Designing a minibinder against a MafI family immunity protein

How can a small helical protein grip a surface made mostly of loops, where acidic side chains lie among prolines, aromatic rings and an exposed leucine? Burying the nonpolar groups releases water, but burying a charge without a partner is costly, and here the two kinds of group are close neighbours. The target is a MafI family immunity protein from an unclassified Microcoleus, possibly a single domain of it, and the binder has 83 residues.

Target sequence: MFDYKIVVKKLNEVLDKLKESLSDTQIEFLQSYINAGEWNLALETLCDILIEEEIPIDSRGYELLQEVGNTLSMEKETWEMLKVQVTPREGIIRKISAAMVNHYLSDITVAWFNHHELPPDEMPEYLPLVQWMKQNASNHGDLEYLKLAFEYLLTHPDVNYEDFSGGRYPYDSEDIIEIIDFIYKTIWSDSPPVSRSNSDDVQLVSISLDDWWASREQLPELITSSKYSHW

Starting binder: MSDDEDERNRRRIERLIKFVKKLAKFAKKNGLIEAYLFLRELLRRFRESGLNERDPRIVRDRIKRLMRDRGLRVRRLLRLIRR

Computed backbone of the complex, before any changes:
Amino acid sequence: MFDYKIVVKKLNEVLDKLKESLSDTQIEFLQSYINAGEWNLALETLCDILIEEEIPIDSRGYELLQEVGNTLSMEKETWEMLKVQVTPREGIIRKISAAMVNHYLSDITVAWFNHHELPPDEMPEYLPLVQWMKQNASNHGDLEYLKLAFEYLLTHPDVNYEDFSGGRYPYDSEDIIEIIDFIYKTIWSDSPPVSRSNSDDVQLVSISLDDWWASREQLPELITSSKYSHW
Amino acid sequence: MSDDEDERNRRRIERLIKFVKKLAKFAKKNGLIEAYLFLRELLRRFRESGLNERDPRIVRDRIKRLMRDRGLRVRRLLRLIRR
Repeated sequence: MFDYKIVVKKLNEVLDKLKESLSDTQIEFLQSYINAGEWNLALETLCDILIEEEIPIDSRGYELLQEVGNTLSMEKETWEMLKVQVTPREGIIRKISAAMVNHYLSDITVAWFNHHELPPDEMPEYLPLVQWMKQNASNHGDLEYLKLAFEYLLTHPDVNYEDFSGGRYPYDSEDIIEIIDFIYKTIWSDSPPVSRSNSDDVQLVSISLDDWWASREQLPELITSSKYSHW
Repeated sequence: MSDDEDERNRRRIERLIKFVKKLAKFAKKNGLIEAYLFLRELLRRFRESGLNERDPRIVRDRIKRLMRDRGLRVRRLLRLIRR
């Protein structure tokens, strides 16, 4: 038995990525198939449209189609021809401050020792600190970027972790990864399993926390609001 | 107690000892020799005098007590390293 809620979520994510490339009629048509539980037909029809009209799709979109097709036990010929239409990840790399990540991790790793001398017996003992960190990140508008950074770290375990322990605490990479995994599963419990392609466009960079927050103020209003916020 | 519970308790104790080992290495690396020597002696005691205790709560309390009696606080240790 597969989880059809995940299939629907993935199909809707692909349609959202393609909103500007597909006509309103095509979107309505595909949405009606999805809503009616005709997921094989939805996937076949979407792939046929993309192939016939030569509509490019990014690597994440292709991965989602492949995942849906595999979940539905469909033949790979359904989506496989789209591989030649997958755009390379364009030169937009999301540069995320390693100092920002370390700042929020310190809400767990450093703050714990304000009141304890030994690490917890079990990860759920961190939960009040995780909630506090979540609130802090939300207040600074960092929560979405923190999610991307943690997805990157969880899929790249051989990255240098010296910036994330603060260099001051006796944590090793395994400790830090375990804490990140707990935070991720706690805050983003409904997210799909993390895959390497989720973070192909993420780079952790040596930008100070102050410079990170200053750069956040420079984002165009156009990117953050106009199409999706109804404002 | 079940085999699964025994294994969980062993892992908890192993994590405590691993932390003490890492704290000792950290103290040595940063020139905190008295803290290092104390932590090394604590580890030696666990190896030799029967860290056969199966209850991780008892091991945790013993480690905390020994550190407190020596005046070793992780937070204070880390402040000293900042210099």

All structures here are models, and whether a substitution strengthens, weakens or maintains binding is decided by computation, not measurement.

The site consists of two stretches of the target, F113 to E122 and G167 to E178, which the binder meets mainly with helices 1, 3 and 4. Residues numbered above 100 belong to the target; all others, and all substitutions, belong to the binder. Each variant is built on and compared with the baseline, the best design up to that point.

1. What does F19K/R60K/R75Q do, with changes in helices 1, 3 and 4? Prediction: binding is greatly reduced. In the starting design, F19 rests against the target's F113, L118, P119 and P170, and R75 touches N114. R60 lies along L118 and D121, forming a salt bridge with D121 and a hydrogen bond to the P119 backbone. The variant cannot be placed reliably on the target, so its contacts are unknown. A charge among nonpolar groups at 19 and the loss of arginine's guanidinium group at 60 are both plausible costs, but this variant cannot separate them from the change at 75.

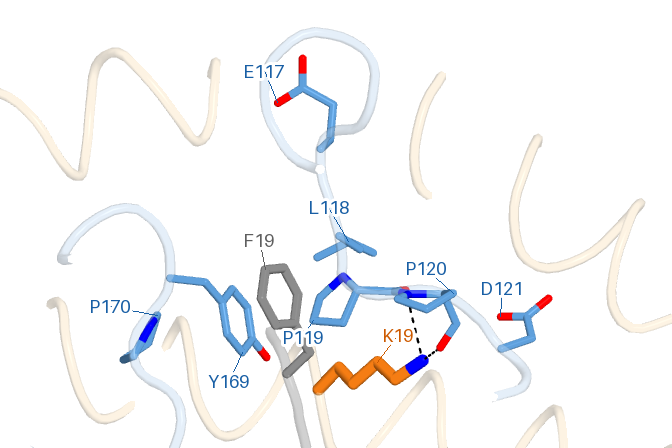
F19K near the target's L118, P119 and P170, with the old side chain in gray, the new one in orange and target residues in blue. Throughout, dashed lines are the polar contacts of just the one model drawn; some don't hold up in repeat predictions, and the text doesn't count them.

2. What is the effect of R60V, in helix 3? Prediction: the substitution is strongly deleterious. Again no dependable binding arrangement emerges, and this time a single change is responsible. Valine is short and nonpolar, so it can supply neither the salt bridge to the target's D121 nor the hydrogen bond to the P119 backbone. Arginine probably anchors this loop by holding its side chains and its backbone at once.

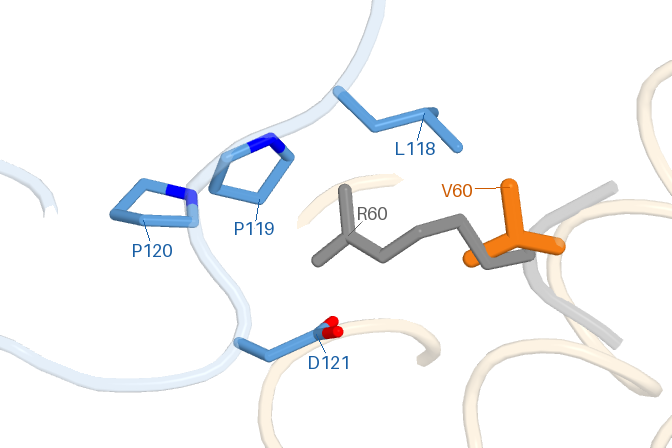
R60V beside the target's L118, P119 and D121.

3. How does L16A/R60M/L78F fare? Prediction: affinity is expected to fall sharply. In the baseline, L16 of helix 1 contacts the target's L118, and L78 of helix 4 contacts Y169. The variant's position on the target is too uncertain to show what replaces these contacts. Methionine approaches arginine in length but lacks its charge and hydrogen-bond donors. That could be enough to explain the loss, though shrinking residue 16 and enlarging residue 78 may also contribute.

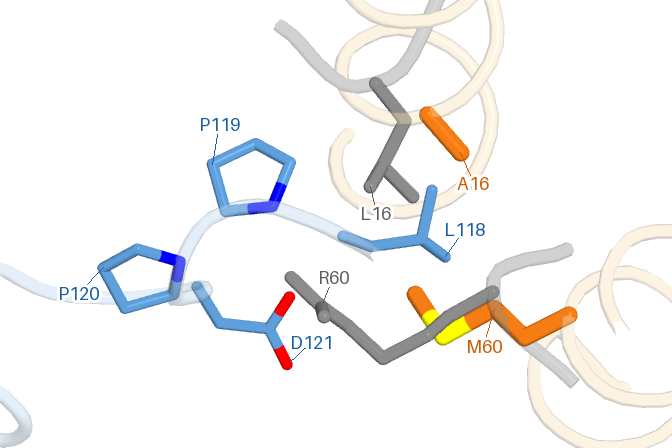
R60M and L16A, shown with the target's L118 through D121.

4. What happens with R60Y? Prediction: binding is much reduced. As with valine, the complex is not modelled with any certainty. Tyrosine offers a broad nonpolar face and a hydroxyl that can donate a hydrogen bond, but it is uncharged and far less flexible than arginine. Bulk and polarity alone appear insufficient to replace the hold that R60 has on the target's P119 and D121.

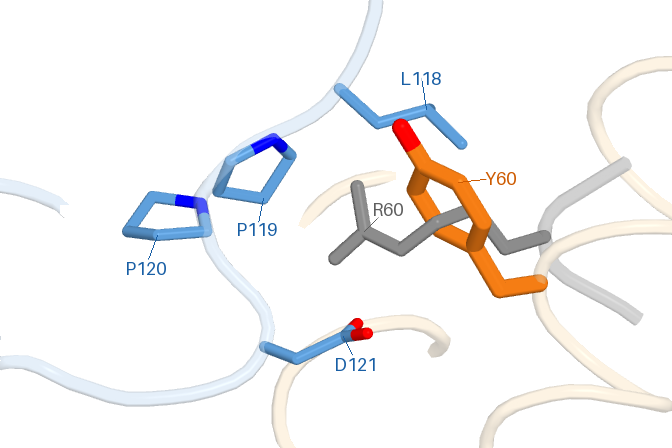
R60Y next to the target's L118, P119 and D121.

5. What does R82N do at the end of helix 4? Prediction: binding is improved. R82 only grazes the target's R168, whereas N82 hydrogen-bonds to the R168 backbone and fits against both R168 and Y169. A short, neutral amide can probably settle closer to this loop than an arginine facing another positive charge. Contacts with the target's P170 also shift: the binder's F26 and L78 now reach it, and K22 no longer does. R82N enters the baseline.

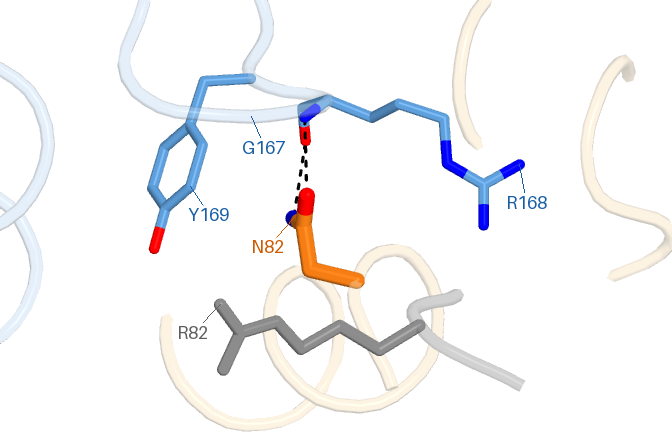
R82N with the target's G167, R168 and Y169.

6. How does M67R, in helix 3, affect the design? Prediction: it is expected to reduce affinity severely. M67 makes only marginal contact with the target's E117 and L118, and with arginine in its place the binder has no well-defined position on the target. So slight a contact does not explain so large an effect. Methionine may help organize the binder's own helices, a job for which a charged side chain would be poorly suited.

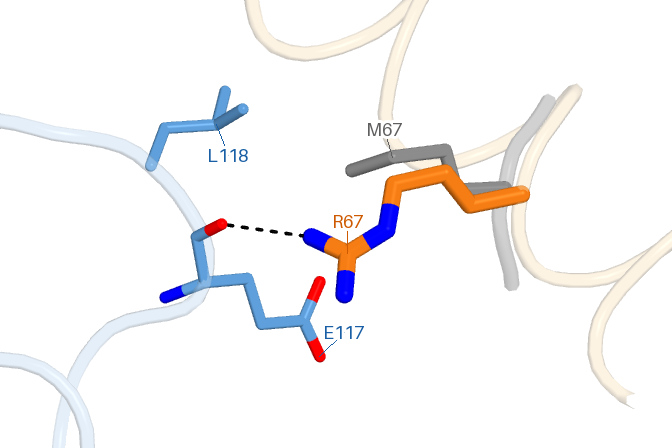
M67R near the target's E117 and L118.

7. What follows from F26I, in helix 1? Prediction: the substitution is beneficial. F26 lies against the target's R168, Y169 and P170, and isoleucine keeps Y169 and P170 while giving up R168. Elsewhere, the binder's R15 gains a salt bridge with E178, and K22 returns to P170. The smaller aliphatic side chain may let helix 1 sit more comfortably along the target, so the benefit need not arise at position 26 itself. F26I is carried forward.

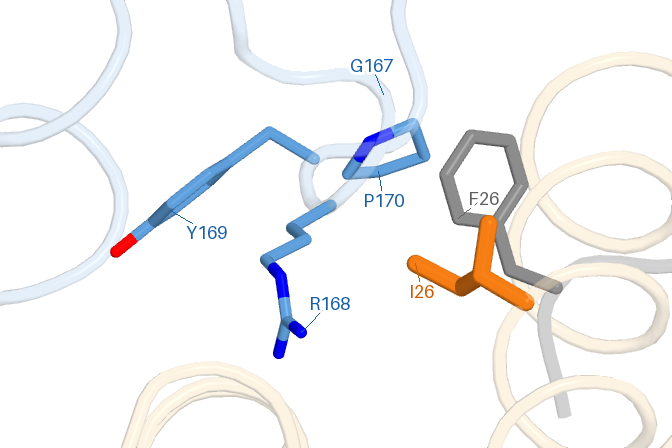
F26I alongside the target's R168, Y169 and P170.

8. What does M67R do now that the baseline includes F26I? Prediction: binding is again greatly reduced. This time the contacts can be read. M67 just brushes the target's L118, while R67 lies against E117 and forms a salt bridge with it. The binder's R75 also gains a bridge to E117 and a contact with F113, while R12 loses a bridge to D121. These changes hardly account for the outcome, and they show that adding a salt bridge need not improve a model overall.

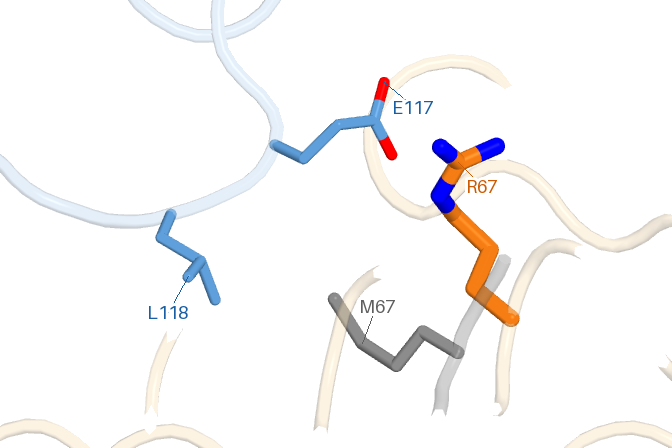
M67R with the target's E117 and L118.

9. What is the result of K22L/I26L/R73S, which alters helix 1 and the loop before helix 4? Prediction: the combination is expected to enhance affinity. L22 gives up the lysine's salt bridges to the target's D172 and D175, but stays against P170 and D172 and adds Y171. L26 reaches R168 as well as Y169 and P170. S73 hydrogen-bonds to E117, which R73 scarcely meets. In addition, the binder's K18 comes to rest against D172, and R75 against F113. Better nonpolar coverage around P170 is a reasonable explanation, although no single substitution can be credited. All three join the baseline.

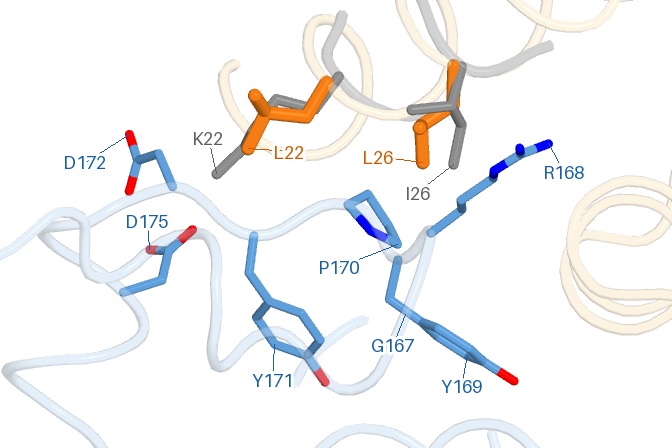
K22L and I26L beside the target's loop from R168 to D172, with D175 also drawn.

10. How does the new baseline respond to L22S? Prediction: binding is reduced. Leucine spans the target's P170, Y171 and D172, whereas serine touches only P170. The small polar side chain provides neither leucine's coverage nor the salt bridges that lysine makes here. This suggests that position 22 needs enough length to engage the loop beyond the proline, and the baseline keeps L22.

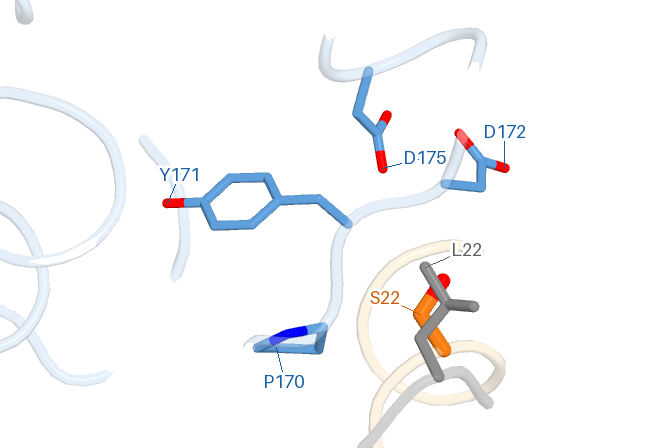
L22S facing the target's P170, Y171 and D172.

11. What does R12K/M67R/N82R do? Prediction: the set is strongly deleterious. K12 preserves the salt bridge to the target's E122 and also touches D121, and the binder's L16 gains contact with P119. R67 bonds to both the side chain and the backbone of E117, where M67 has no consistent target contact. R82 hydrogen-bonds to Y169 but loses the asparagine's hold on R168. The variant includes a substitution that is twice unfavorable alone and reverses one that is favorable, so either could contribute. The effect of R12K cannot be separated out.

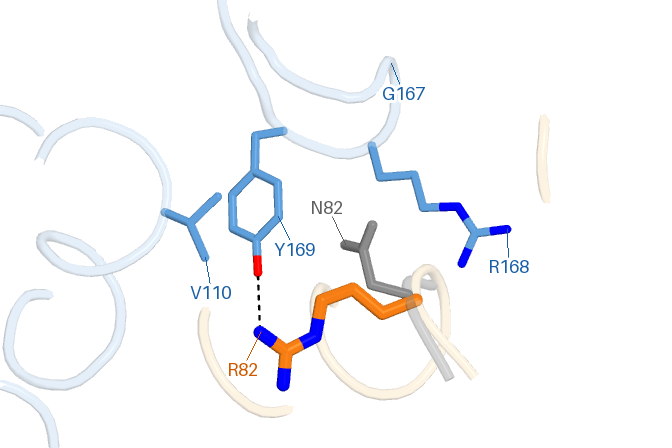
N82R near the target's G167, R168 and Y169.

12. What is the effect of F19A, in helix 1? Prediction: binding is essentially unchanged. Of the ring's partners on the target, F113, L118, P119 and P170, alanine retains only P119. The contacts of L22 with D172 and R75 with F113 also disappear, as does the hydrogen bond from S73 to E117. The binder's L16 picks up L118 and may partly compensate, but the contacts do not fully explain this tolerance. A central position evidently need not be an indispensable one. With no gain predicted, F19 stays.

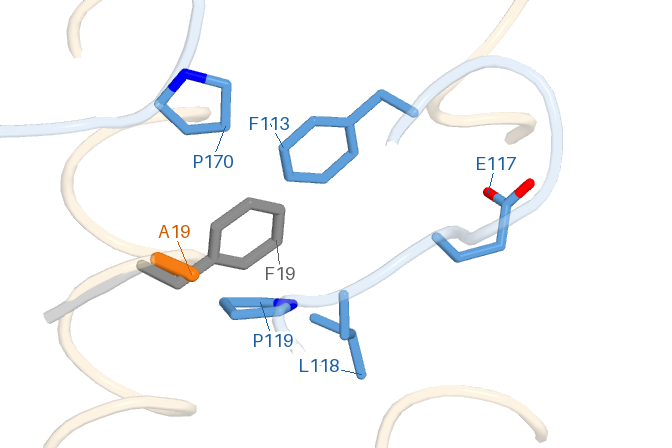
F19A among the target's F113, L118, P119 and P170.

13. What happens when K64E reverses a charge in helix 3? Prediction: the substitution is roughly neutral. Lysine and glutamate both contact the target's L118, and neither forms a salt bridge with the target. The contact probably relies on the methylene groups that the two side chains share, which would explain why the charge matters little even near an acidic loop. The binder's R75 additionally touches H116. The baseline retains K64.

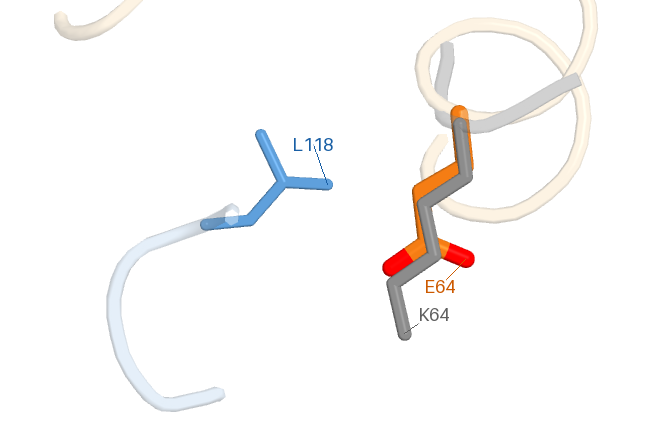
K64E next to the target's L118.

14. How does I17F, in helix 1, fare? Prediction: affinity is expected to stay about the same. Neither side chain makes lasting contact with the target, so the ring has little opportunity to add to the interface. Further away, the backbone of the binder's I81 gains a hydrogen bond to R168, while the links from S73 to E117 and from R75 to F113 lapse. I17F is not adopted.

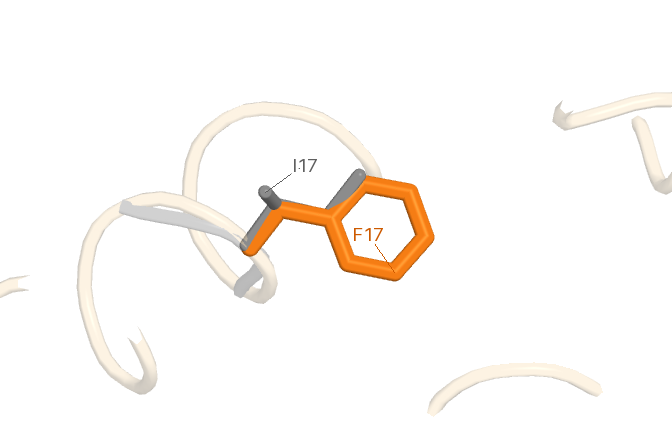
I17F, with no target residue near enough to be drawn.

15. What does V74Y do at the start of helix 4? Prediction: binding is greatly reduced. V74 sits against the target's F113 and E117, and its backbone hydrogen-bonds to E117. Tyrosine keeps F113 but leaves E117, extending instead to R168, Y169 and P170 and bonding to the R168 backbone. The binder's L26 loses Y169 and P170, and S73 loses its bond to E117, although R68 gains a salt bridge there. The large ring seems to take over surface that helix 1 otherwise covers, disturbing the fit on both stretches of the site.

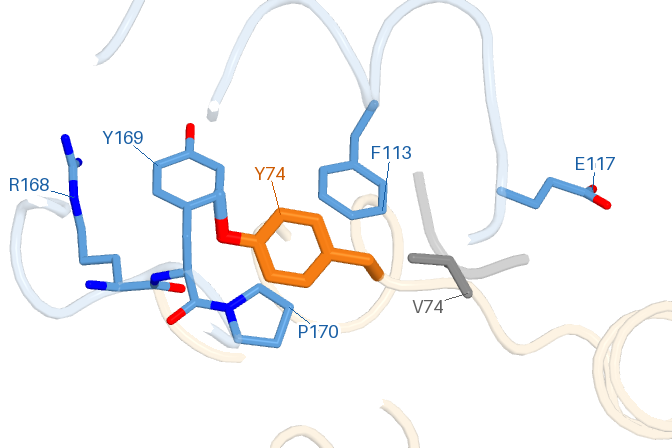
V74Y with the target's F113, E117, R168, Y169 and P170.

16. What comes of N30Q/I81W/N82W? Prediction: the combination is expected to reduce affinity. In the baseline, all three positions engage the target's R168. Q30 loses the hydrogen bond that N30 makes to it. Both tryptophans touch R168, but W82 lacks the asparagine's backbone hydrogen bond and its contact with Y169. L26 again comes away from Y169 and P170, and S73 loses its bond to E117. New contacts from K64 and R68 to E117, and from V74 to Y169, do not make up the difference. Crowding and lost hydrogen bonds are plausible causes, but the blame cannot be divided among the substitutions.

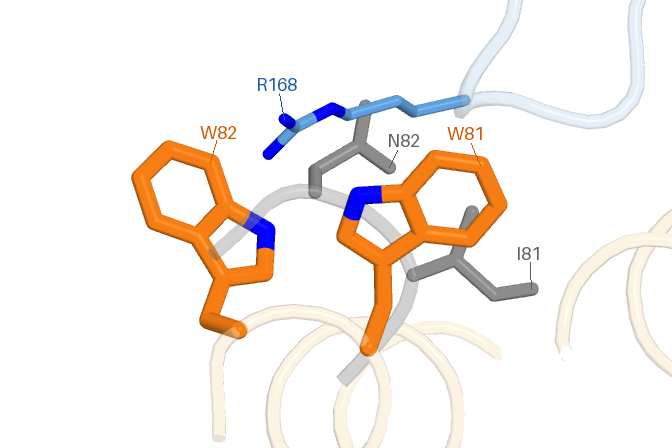
N82W and I81W beside the target's R168, with the old binder superimposed on the new pose.

17. What happens when S73R restores the original loop residue? Prediction: binding is about unchanged. Serine's hydrogen bond to the target's E117 gives way to a glancing contact from arginine. Elsewhere, N82 gains a hydrogen bond to R168, and R75 leaves F113. Because this reverses just one substitution from variant 9, it suggests that the gain there comes mainly from position 22, position 26 or both. S73 remains in the baseline.

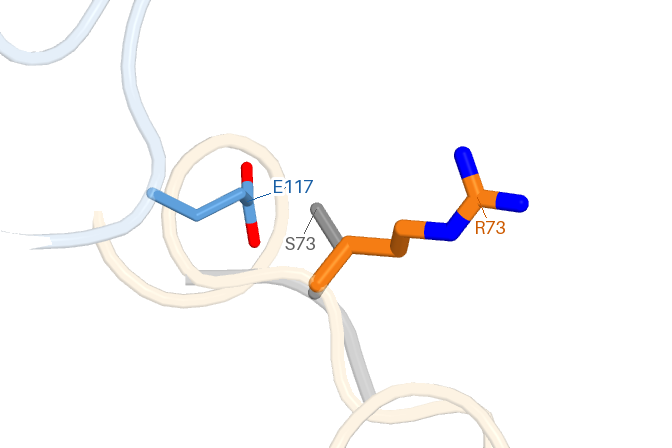
S73R near the target's E117.

18. What is the effect of R75L, in helix 4? Prediction: the substitution is close to neutral. R75 lies against the target's F113 and N114, hydrogen-bonds to the N114 backbone and forms a salt bridge with E117. Leucine only skims these residues, and the bond from S73 to E117 is lost too. The contacts alone would suggest a penalty. These polar interactions may be exposed enough that water replaces them at little cost. The baseline keeps R75.

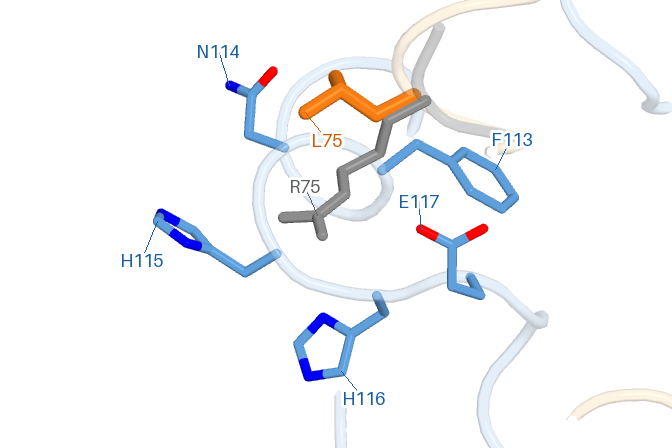
R75L beside the target's F113 through E117.

The best design overall is variant 9, which differs from the start by K22L/F26L/R73S/R82N. Its predicted binding is greatly improved over that of the starting design, and its interface is modelled with confidence.

Final binder: MSDDEDERNRRRIERLIKFVKLLAKLAKKNGLIEAYLFLRELLRRFRESGLNERDPRIVRDRIKRLMRDRGLSVRRLLRLINR

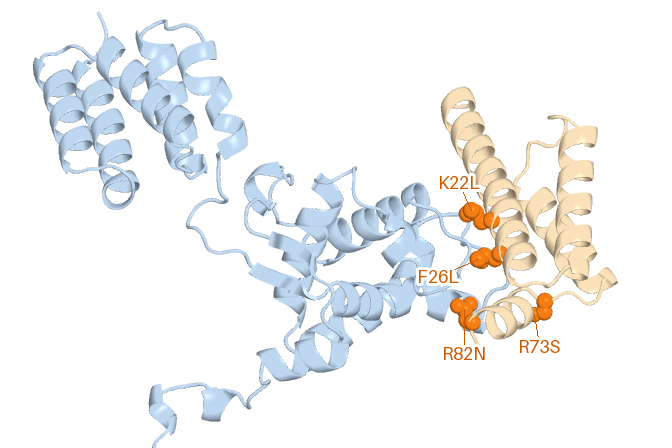
The whole final complex, with the target in pale blue, the binder in pale orange and the side chains that differ from the start as orange spheres.

What does this target want from a binder? The predictions favor arginine at 60, where it engages the target's L118, the P119 backbone and D121; every variant that replaces it fares far worse. Across the site, they favor medium-sized aliphatic side chains over the target's Y169 to Y171, with leucine at 22 and leucine or isoleucine at 26. They also favor asparagine at 82, bonded to the R168 backbone, and a compact valine at 74, against F113 and E117. The binder's R12, R15 and K18 pair with acidic target residues in the final model, but none is tested alone.

Positions 17, 19, 64, 73 and 75 each tolerate the single substitution tried, even though F19 and R75 look well connected. The predictions argue against serine at 22, tyrosine at 74 and, less specifically, the paired tryptophans at 81 and 82 with glutamine at 30. They consistently disfavor arginine in place of M67, even when it forms a salt bridge. Although the site is acidic, the models favor positive charge in a particular place and side chains sized to fit the loops, more than added charge or bulk.